The target is a YlxQ family RNA-binding protein from Staphylococcus: MKQPLLNFLGLAMRAGKVKSGESVILTEIKKQRLYLVLIASDASENTIKTLTNKCKSYHIPYRLISNRYELGEAVGKEARVNIGITDQGFAKKLISMIDE

The starting antibody Fv, with its heavy (H:) and light (L:) chains each numbered sequentially and target residues left unprefixed, is: VH: QVQLTESGPGLVAPSQSLSITCTVSGFSLTEWHVHWVRQPPGKGLEWLVVIEYKGSEYYNSALKSRLSISKDNSKSQVFLKMNSLQTDDTAMYYCARGHSMAYWGQGTTLTVSS VL: DIELTQSPATLSVTPGDSVSLSCRASQSVKNLLHWYQQKSHESPRLLIKYASRLNSGIPSRFSGSGSGTDFTLSINSVETEDFGMYFCQQDVNGEATFGGGTKLEIK

A model of the two together, with the target as the first chain:
């Protein structure tokens, strides 16, 4: 994962626009409070299937990127397998950076 | 500022036990892994043990029977215990933070000598 | 148990040379491979994390490449402060291991 992407994700975290934790993310998906779900590429097959299916059902964009340790680092934690973005502006910019 | 500081006894007799403490600041032990790594004089780095932020522990399999790790999250301290010390346990002992070990203490020297 | 084999054991160079240090894993460590520099009487210093990412504050003449089992640390135009020990490290399964190290010394 490129440093500018990590830095911008860190900015979203400091701005209070990030959620994490599978049960929290699934709840926020159902409530339509997320504009993007980031999933670590090294997450288990079951975790990926659960999150991607829920995102698809509720029409929320998702991206498989990086690994749990790089995602964790970006949000000031050791590891994270899932990160939800609660702000449309941050989500749009993150998607643009990922898809470049 | 992220800081780690090791403290220990300096000199211990063979067959005794080692107890050393890593005191951390600038981060929470509930959010980061902490490792212990040692280095005998003039030799390479040997990983000993990690305590994960969630409390899981993983040990160097060659030393597992002699090692234990614990932590006190409220005191920001990580504890390493090693039993049945021998002279070849003489080394610099470091604690380090994170999966990629971006932050290291200065180390504390242990000499095992009769 | 995952073994990391570093080669060469010693590399003698003149400042200005470009060099590559090898680290080979006995089984895949994916990209969970990190590189450290250690100078005499100092703690190890993280150079490269996750195979190819430069750690903050590390000069751009350092770079890392590889994935799976074969990894390389490259130094473009070695400077006098670069002499010392270099270690690779993995922890893909929770139990970490270090390679035996490569000594970079002045020719």
């Amino acid at each position: 994962m490129k440093q500018p992407l990590l830095n911008f994700l860190g900015l979203a975290m400091r701005a209070g626009k990030v959620k994490s934790g599978e049960s929290v993310i699934l709840t926020e998906i159902k409530k339509q409070r997320l504009y993007l779900v980031l999933i670590a590429s090294d997450a288990s097959e079951n975790t990926i299937k659960t999150l991607t299916n829920k995102c698809k059902s509720y029409h929320i964009p998702y991206r498989l990127i990086s690994n749990r340790y790089e995602l964790g680092e970006a949000v000031g934690k050791e590891a994270r397998v899932n990160i939800g973005i609660t702000d449309q502006g941050f989500a749009k910019k993150l998607i643009s950076m990922i898809d470049e | 500022q992220v800081q780690l500081t090791e403290s220990g006894p300096g000199l211990v007799a063979p067959s005794q036990s080692l107890s050393i403490t890593c005191t951390v600041s600038g981060f929470s032990l509930t959010e980061w892994h902490v490792h212990w790594v040692r280095q005998p004089p003039g030799k390479g780095l040997e990983w000993l043990v990690v305590i994960e932020y969630k409390g899981s522990e993983y040990y160097n399999s060659a030393l597992k029977s002699r090692l234990s790790i614990s932590k006190d999250n409220s005191k920001s301290q990580v504890f390493l215990k090693m039993n049945s010390l021998q002279t070849d346990d003489t080394a610099m002992y470091y604690c380090a933070r994170g999966h990629s070990m971006a932050y290291w203490g200065q180390g504390t020297t242990l000499t095992v000598s009769s | 148990d995952i073994e990391l084999t570093q080669s060469p054991a010693t590399l003698s160079v003149t400042p200005g040379d470009s060099v590559s240090l090898s680290c080979r894993a006995s089984q895949s460590v994916k990209n969970l491979l990190h590189w450290y520099q250690q100078k005499s009487h100092e703690s190890p210093r993280l150079l490269i994390k996750y195979a190819s990412r430069l750690n903050s504050g590390i000069p751009s003449r350092f770079s890392g490449s590889g994935s799976g089992t074969d990894f390389t640390l490259s130094i473009n135009s070695v400077e006098t402060e670069d002499f010392g020990m270099y270690f690779c490290q993995q922890d893909v399964n929770g139990e970490a291991t270090f390679g035996g190290g490569t000594k970079l010394e002045i020719k």

Every structure here is computed, and every statement about binding is inferred from those models rather than measured.

How does H:Gly98Asp/L:Tyr50His/L:Arg53Pro, in CDR-H3 and CDR-L2, compare with its parent, the starting design?

Prediction: It underperforms in silico and has no reliable pose. In the parent, L:Tyr50 rests against Tyr69 and Glu70, L:Arg53 lies on Leu6 and forms a salt bridge with Glu70, and H:Gly98 grazes Glu78. Proline removes a favorable charge and aspartate brings a negative one near Glu78, so several explanations are possible.

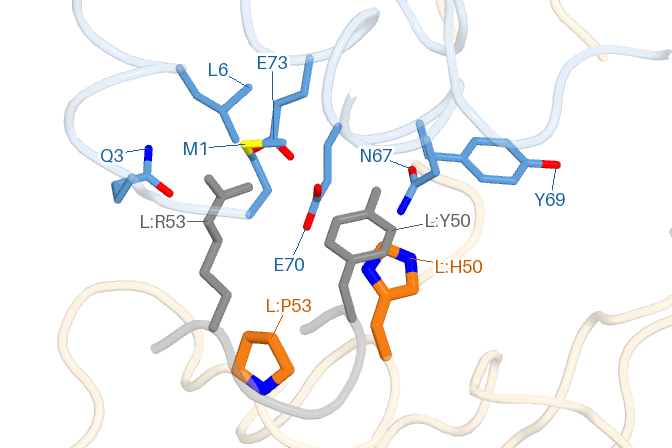
L:Arg53Pro and L:Tyr50His near target Leu6, Tyr69 and Glu70, with old side chains in gray, new ones in orange and target residues in blue. Dashes in these pictures mark polar contacts in a single prediction; the discussion ignores those that don't recur across predictions.

What happens with H:Tyr53Phe/L:Asn31Lys/L:Lys49Asn, spanning CDR-H2, CDR-L1 and the light framework?

Prediction: The mutant underperforms, and its place on the target is uncertain. The parent packs H:Tyr53 against Glu78, hydrogen bonds L:Asn31 to Asn67 and pairs L:Lys49 with Glu73. A neutral asparagine cannot supply that salt bridge, a plausible cost, though the other two mutations may contribute.

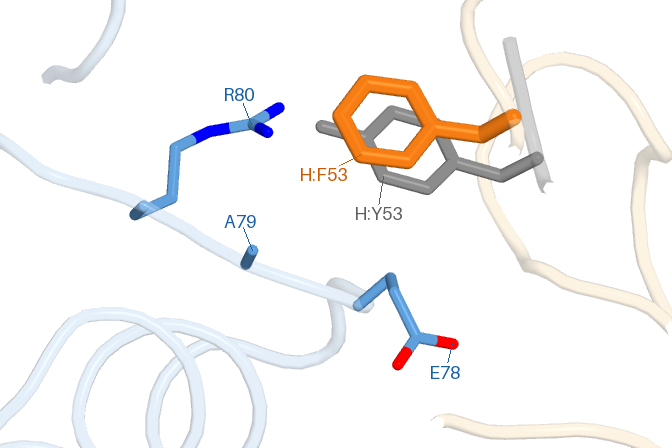
H:Tyr53Phe beside target Glu78, Ala79 and Arg80.

How do CDR-L1 and CDR-L2 respond to L:Asn31His/L:Leu32Glu/L:Tyr50Leu?

Prediction: This combination underperforms in silico, with no dependable binding mode. The parent's L:Asn31 bonds to Asn67, which L:Leu32 just brushes, while L:Tyr50 covers Tyr69 and Glu70. Leucine lacks the broad face of that ring, and an added glutamate may suit this acidic neighborhood poorly.

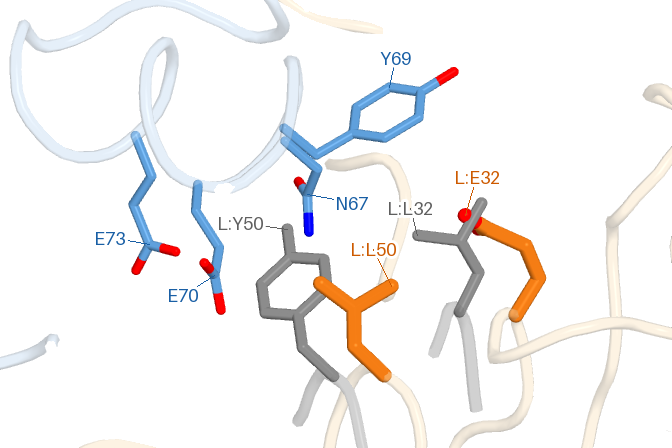
L:Tyr50Leu and L:Leu32Glu with target Asn67, Tyr69, Glu70 and Glu73.

What does H:His99Phe do on its own in CDR-H3?

Prediction: It underperforms the parent, and the complex cannot be modelled with confidence. H:His99 packs against Tyr69 and uses its backbone to hydrogen bond with Glu78. Phenylalanine could in principle do both, so the contacts do not explain the loss. The smaller, more polar histidine ring may simply suit the site better.

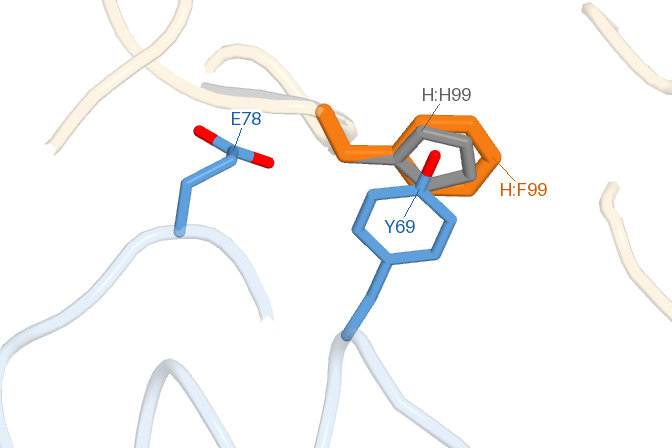
H:His99Phe with target Tyr69 and Glu78.

How does H:Tyr53Asp/H:His99Lys/L:Arg53Met, touching CDR-H2, CDR-H3 and CDR-L2, fare?

Prediction: Again the mutant underperforms, without a well-defined pose. Aspartate puts a like charge where H:Tyr53 lay against Glu78, lysine removes the ring that met Tyr69, and methionine cannot reproduce the salt bridge from L:Arg53 to Glu70. Any of these could be responsible.

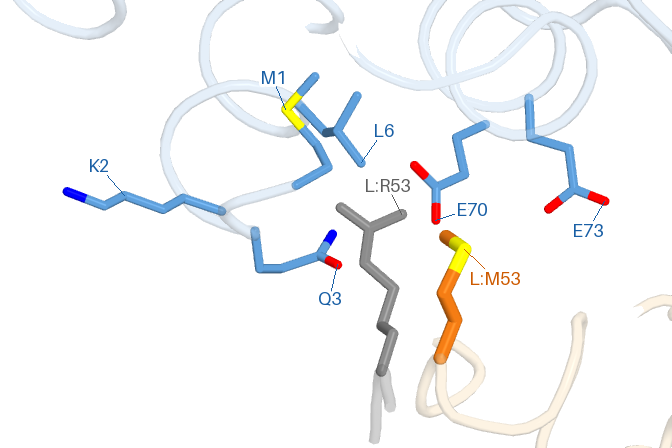
L:Arg53Met near target Gln3, Leu6, Glu70 and Glu73.

What comes of H:Glu31Leu/H:Gly98Val/H:His99Gln in CDR-H1 and CDR-H3?

Prediction: The result underperforms in silico and settles into no convincing position. In the parent, H:Glu31 packs against Lys77, forms a salt bridge with it, and bonds backbone to backbone with Glu78. Leucine forfeits the charge pair, valine adds branched bulk near Glu78, and glutamine gives up the ring against Tyr69. Their effects cannot be separated.

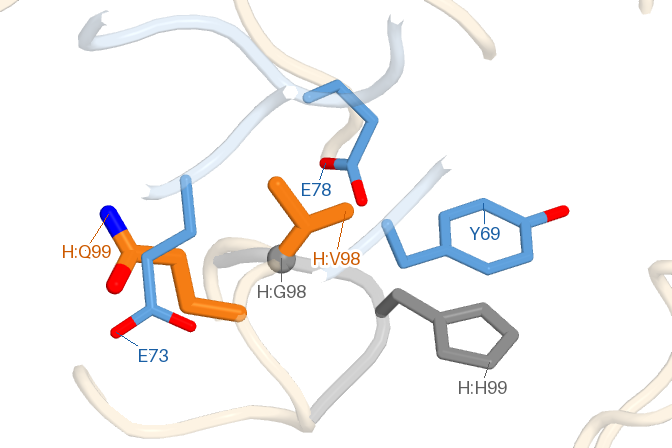
H:His99Gln and H:Gly98Val overlaid on the parent's pose, with target Tyr69, Glu73 and Glu78.

What is the effect of L:Glu95Pro in CDR-L3?

Prediction: It outperforms the parent in silico. Neither residue makes a lasting contact with the target, so the gain is presumably indirect. Proline may restrain the loop, and losing a negative charge may help near a glutamate-rich site. This mutant becomes the parent.

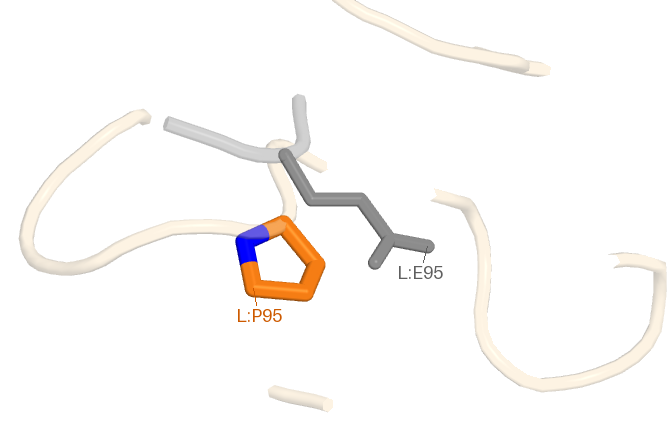
L:Glu95Pro, with no target residue close enough to draw.

How does H:His99Phe/L:Asp91Arg/L:Val92His, in CDR-H3 and CDR-L3, compare?

Prediction: It underperforms the new parent. Here H:Phe99 keeps both the packing on Tyr69 and the backbone bond to Glu78, while L:91 and L:92 have no consistent target contact before or after. The contacts leave the decline unexplained, although phenylalanine also underperformed alone at H:99.

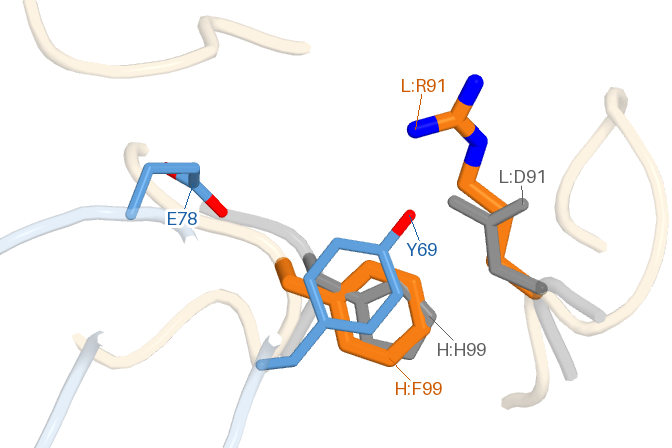
H:His99Phe and L:Asp91Arg with target Tyr69 and Glu78.

What follows from H:His33Asn in CDR-H1?

Prediction: Asparagine outperforms histidine in silico. Both pack against Glu78 and hydrogen bond to it through their backbone, so no new contact accounts for the gain. A compact amide may fit more comfortably beside the carboxylate than a ring does. The mutation joins L:Glu95Pro in the parent.

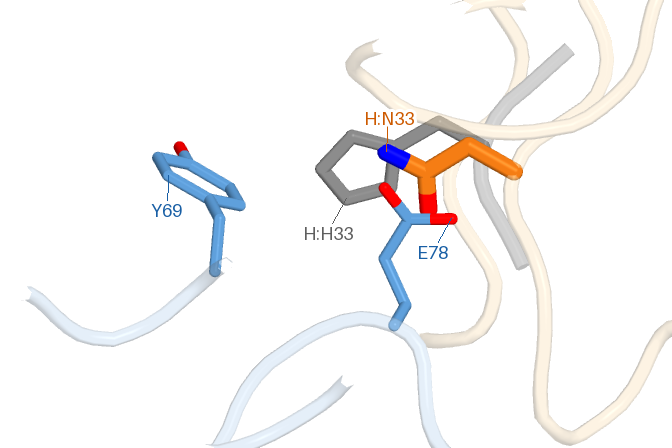
H:His33Asn with target Tyr69 and Glu78.

Does L:Val92Lys in CDR-L3 make a difference?

Prediction: The mutant performs about level with the parent. Valine has no stable contact with the target, and the longer lysine only skims Tyr69. It forms no salt bridge, which may be why the extra positive charge brings no benefit. The parent keeps valine.

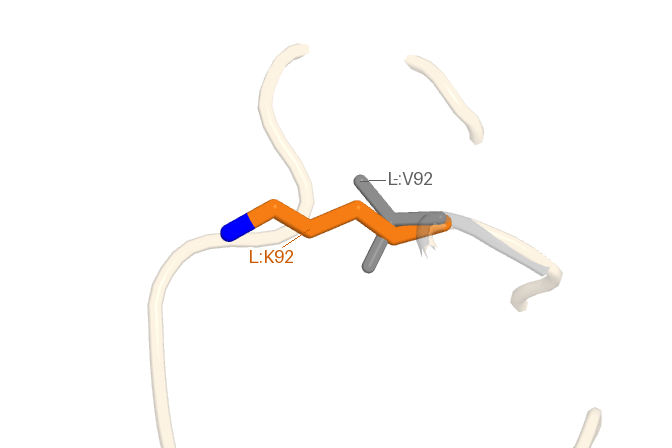
L:Val92Lys, with no target residue near enough to be shown.

What happens when H:Glu31Trp/L:Asn31Pro/L:Tyr50Glu alters CDR-H1, CDR-L1 and CDR-L2?

Prediction: The mutant underperforms in silico. H:Trp31 retains the packing on Lys77 and the backbone bond with Glu78, but loses the salt bridge. L:Pro31 gives up faint contacts with Asn67 and Glu70, and L:Glu50 replaces aromatic packing with a negative charge close to Glu70.

Elsewhere, L:Arg53 leaves Leu6 and loses a hydrogen bond to Gln3 as it packs onto Glu70, and H:Trp32 gains a bond to the backbone of Gly76. The lost charge pair and the new repulsion are likely costs, though neither is tested alone.

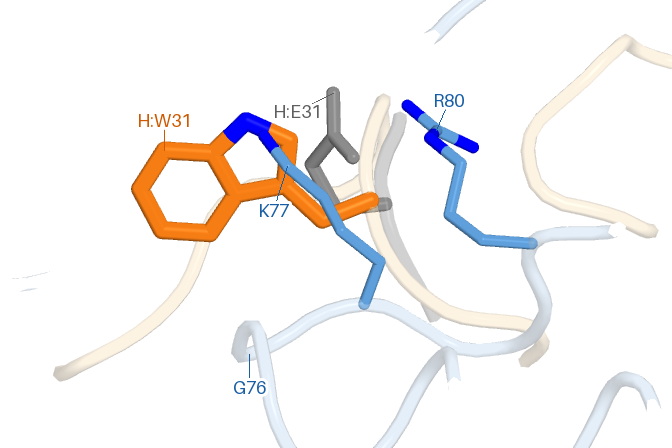
H:Glu31Trp with target Gly76, Lys77 and Arg80.

How does the framework mutation L:Lys49Ile fare?

Prediction: Isoleucine underperforms lysine. The salt bridge with Glu73 disappears, and no steady contact replaces it. L:Arg53 also loses its hold on Gln3 and Leu6, and a new bond from H:Trp32 to the Gly76 backbone evidently does not compensate. This single mutation suggests that a framework charge is a working part of the interface. The parent is unchanged.

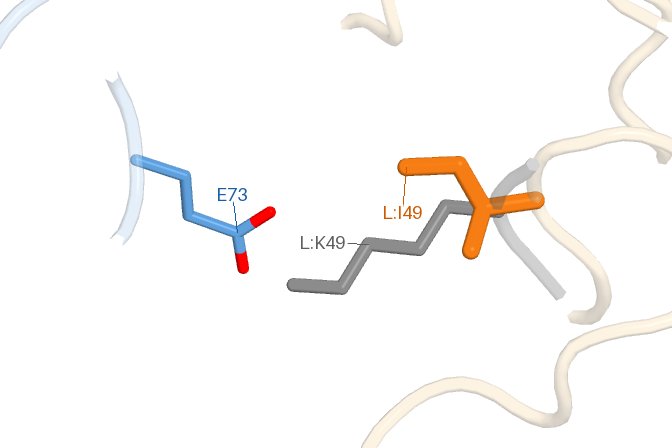
L:Lys49Ile beside target Glu73.

What does H:Gly98Arg do in CDR-H3?

Prediction: It underperforms by a wide margin in silico. Where glycine hardly reaches Glu78, arginine forms a salt bridge with Glu73 and hydrogen bonds to the backbones of Tyr69 and Glu78. L:Arg53 also gains packing on Glu70. These contacts look favorable and do not explain the outcome. The loop may need glycine's small size or backbone freedom, which would fit the earlier mutants carrying aspartate and valine here.

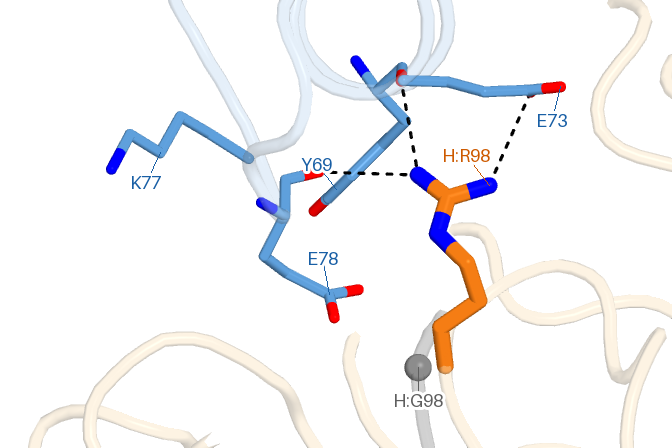
H:Gly98Arg among target Tyr69, Glu73, Lys77 and Glu78.

How does L:Tyr50Phe in CDR-L2 compare with the parent?

Prediction: The two are roughly tied. Phenylalanine covers Tyr69 and Glu70 as tyrosine does, although the backbone bond between H:Glu31 and Glu78 drops out. The six-membered ring therefore seems to matter more than its hydroxyl, consistent with the weaker showing of combinations containing histidine, leucine or glutamate here. Tyrosine stays.

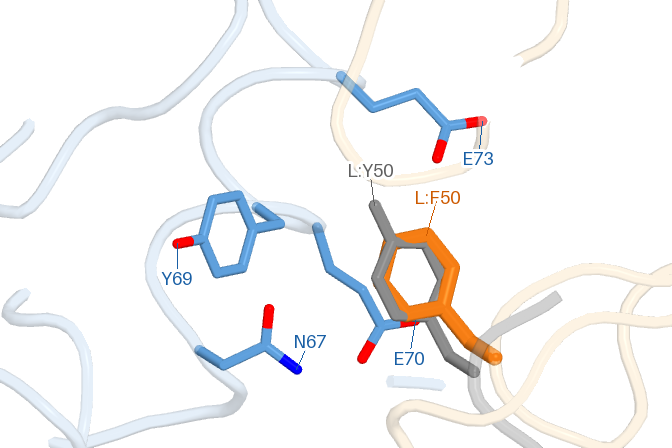
L:Tyr50Phe with target Asn67, Tyr69, Glu70 and Glu73.

What results from H:Gly98Arg/H:His99Phe/L:Ser52Asp in CDR-H3 and CDR-L2?

Prediction: This mutant underperforms severely, and no trustworthy pose emerges. It alters both CDR-H3 residues next to Glu78, including the histidine that meets Tyr69, and each of those mutations has already underperformed alone. L:Ser52 has no regular target contact in the parent, and the aspartate's contribution is unknown.

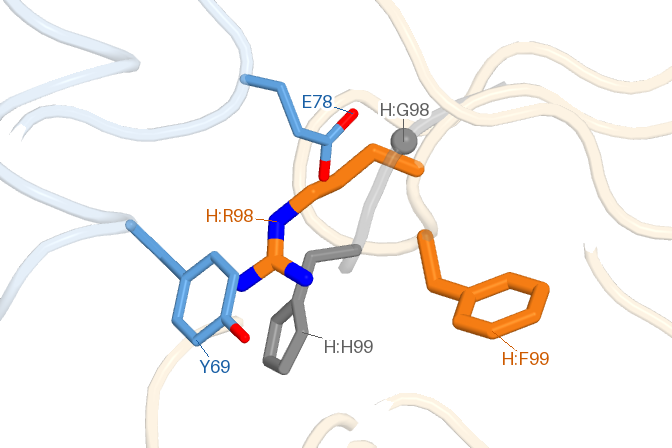
H:His99Phe and H:Gly98Arg superimposed on the parent's pose, with target Tyr69 and Glu78.

How does L:Ser52Thr/L:Asn55Asp/L:Asp91Asn, in CDR-L2 and CDR-L3, turn out?

Prediction: Together these mutations outperform the parent in silico. None of the three positions touches the target consistently before or after, so direct contacts offer no explanation. The changes are modest in shape and move a negative charge from CDR-L3 to CDR-L2, perhaps helping the loops that support the interface. No one mutation can be credited, and all three enter the parent.

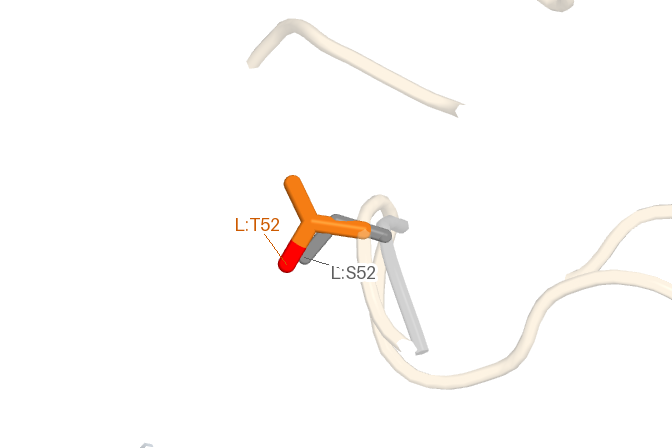
L:Ser52Thr, with no target residue within drawing range.

What is the outcome of H:Glu31Ile/H:Tyr53Ile/H:Gly98Tyr across the three heavy-chain CDRs?

Prediction: The mutant underperforms heavily, and its docking is unresolved. H:Ile31 cannot form the salt bridge with Lys77, H:Ile53 lacks the ring that lay against Glu78, and H:Tyr98 puts a large side chain where glycine had none. All three plausibly disturb the grip on the target's Lys77–Glu78 loop, so the parent stands.

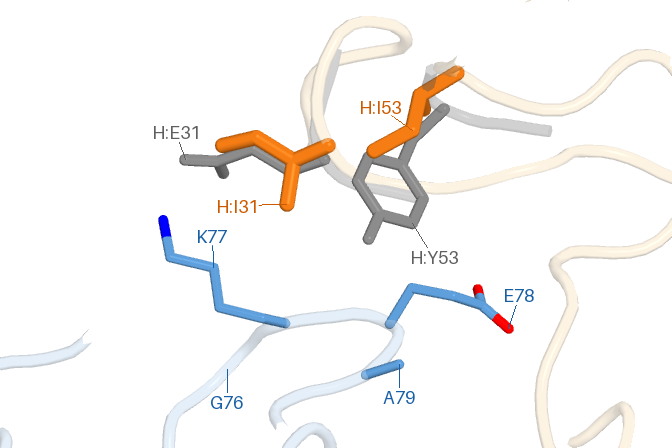
H:Glu31Ile and H:Tyr53Ile placed on the parent's pose, with target Gly76, Lys77, Glu78 and Ala79.

The best design overall carries H:His33Asn/L:Ser52Thr/L:Asn55Asp/L:Asp91Asn/L:Glu95Pro. It far outperforms the starting design in silico and has a confidently predicted interface. Its sequence is: VH: QVQLTESGPGLVAPSQSLSITCTVSGFSLTEWNVHWVRQPPGKGLEWLVVIEYKGSEYYNSALKSRLSISKDNSKSQVFLKMNSLQTDDTAMYYCARGHSMAYWGQGTTLTVSS VL: DIELTQSPATLSVTPGDSVSLSCRASQSVKNLLHWYQQKSHESPRLLIKYATRLDSGIPSRFSGSGSGTDFTLSINSVETEDFGMYFCQQNVNGPATFGGGTKLEIK

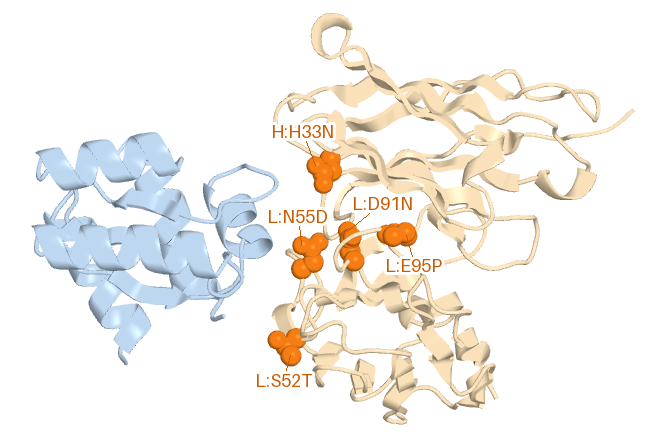
The whole final complex, with the target in pale blue, the binder in pale orange and side chains that differ from the start as orange spheres.

On the target's loop from Gly76 to Glu78, the predictions favor a close grip by the heavy chain. An acidic H:Glu31 pairs with Lys77, and H:Trp32 lies along all three residues while bonding to the Gly76 backbone. Glu78 is held by the ring of H:Tyr53, the backbone of H:His99 and a small polar H:Asn33, which in the final model bonds to it through both backbone and side chain.

On the neighboring helix, the models favor positive charges for the glutamates and packing for Tyr69. L:Lys49 pairs with Glu73, and L:Arg53 pairs with Glu70 while bonding to Gln3. L:Leu32, H:His99 and a tyrosine or phenylalanine at L:50 lie against Tyr69. Away from direct contact, proline is favored at L:95, as is the combination of L:Thr52, L:Asp55 and L:Asn91.

The clearest things to avoid in these predictions are arginine in place of H:Gly98, phenylalanine at H:99 and loss of the lysine at L:49. Mutants with several changes also caution against any other side chain at H:98, removing the charges at H:31 or L:53, and placing acidic residues beside Glu70 or Glu78. The predictions favor keeping the existing charge pairs and aromatic packing and refining the residues around them, even over a bulky mutation that adds contacts.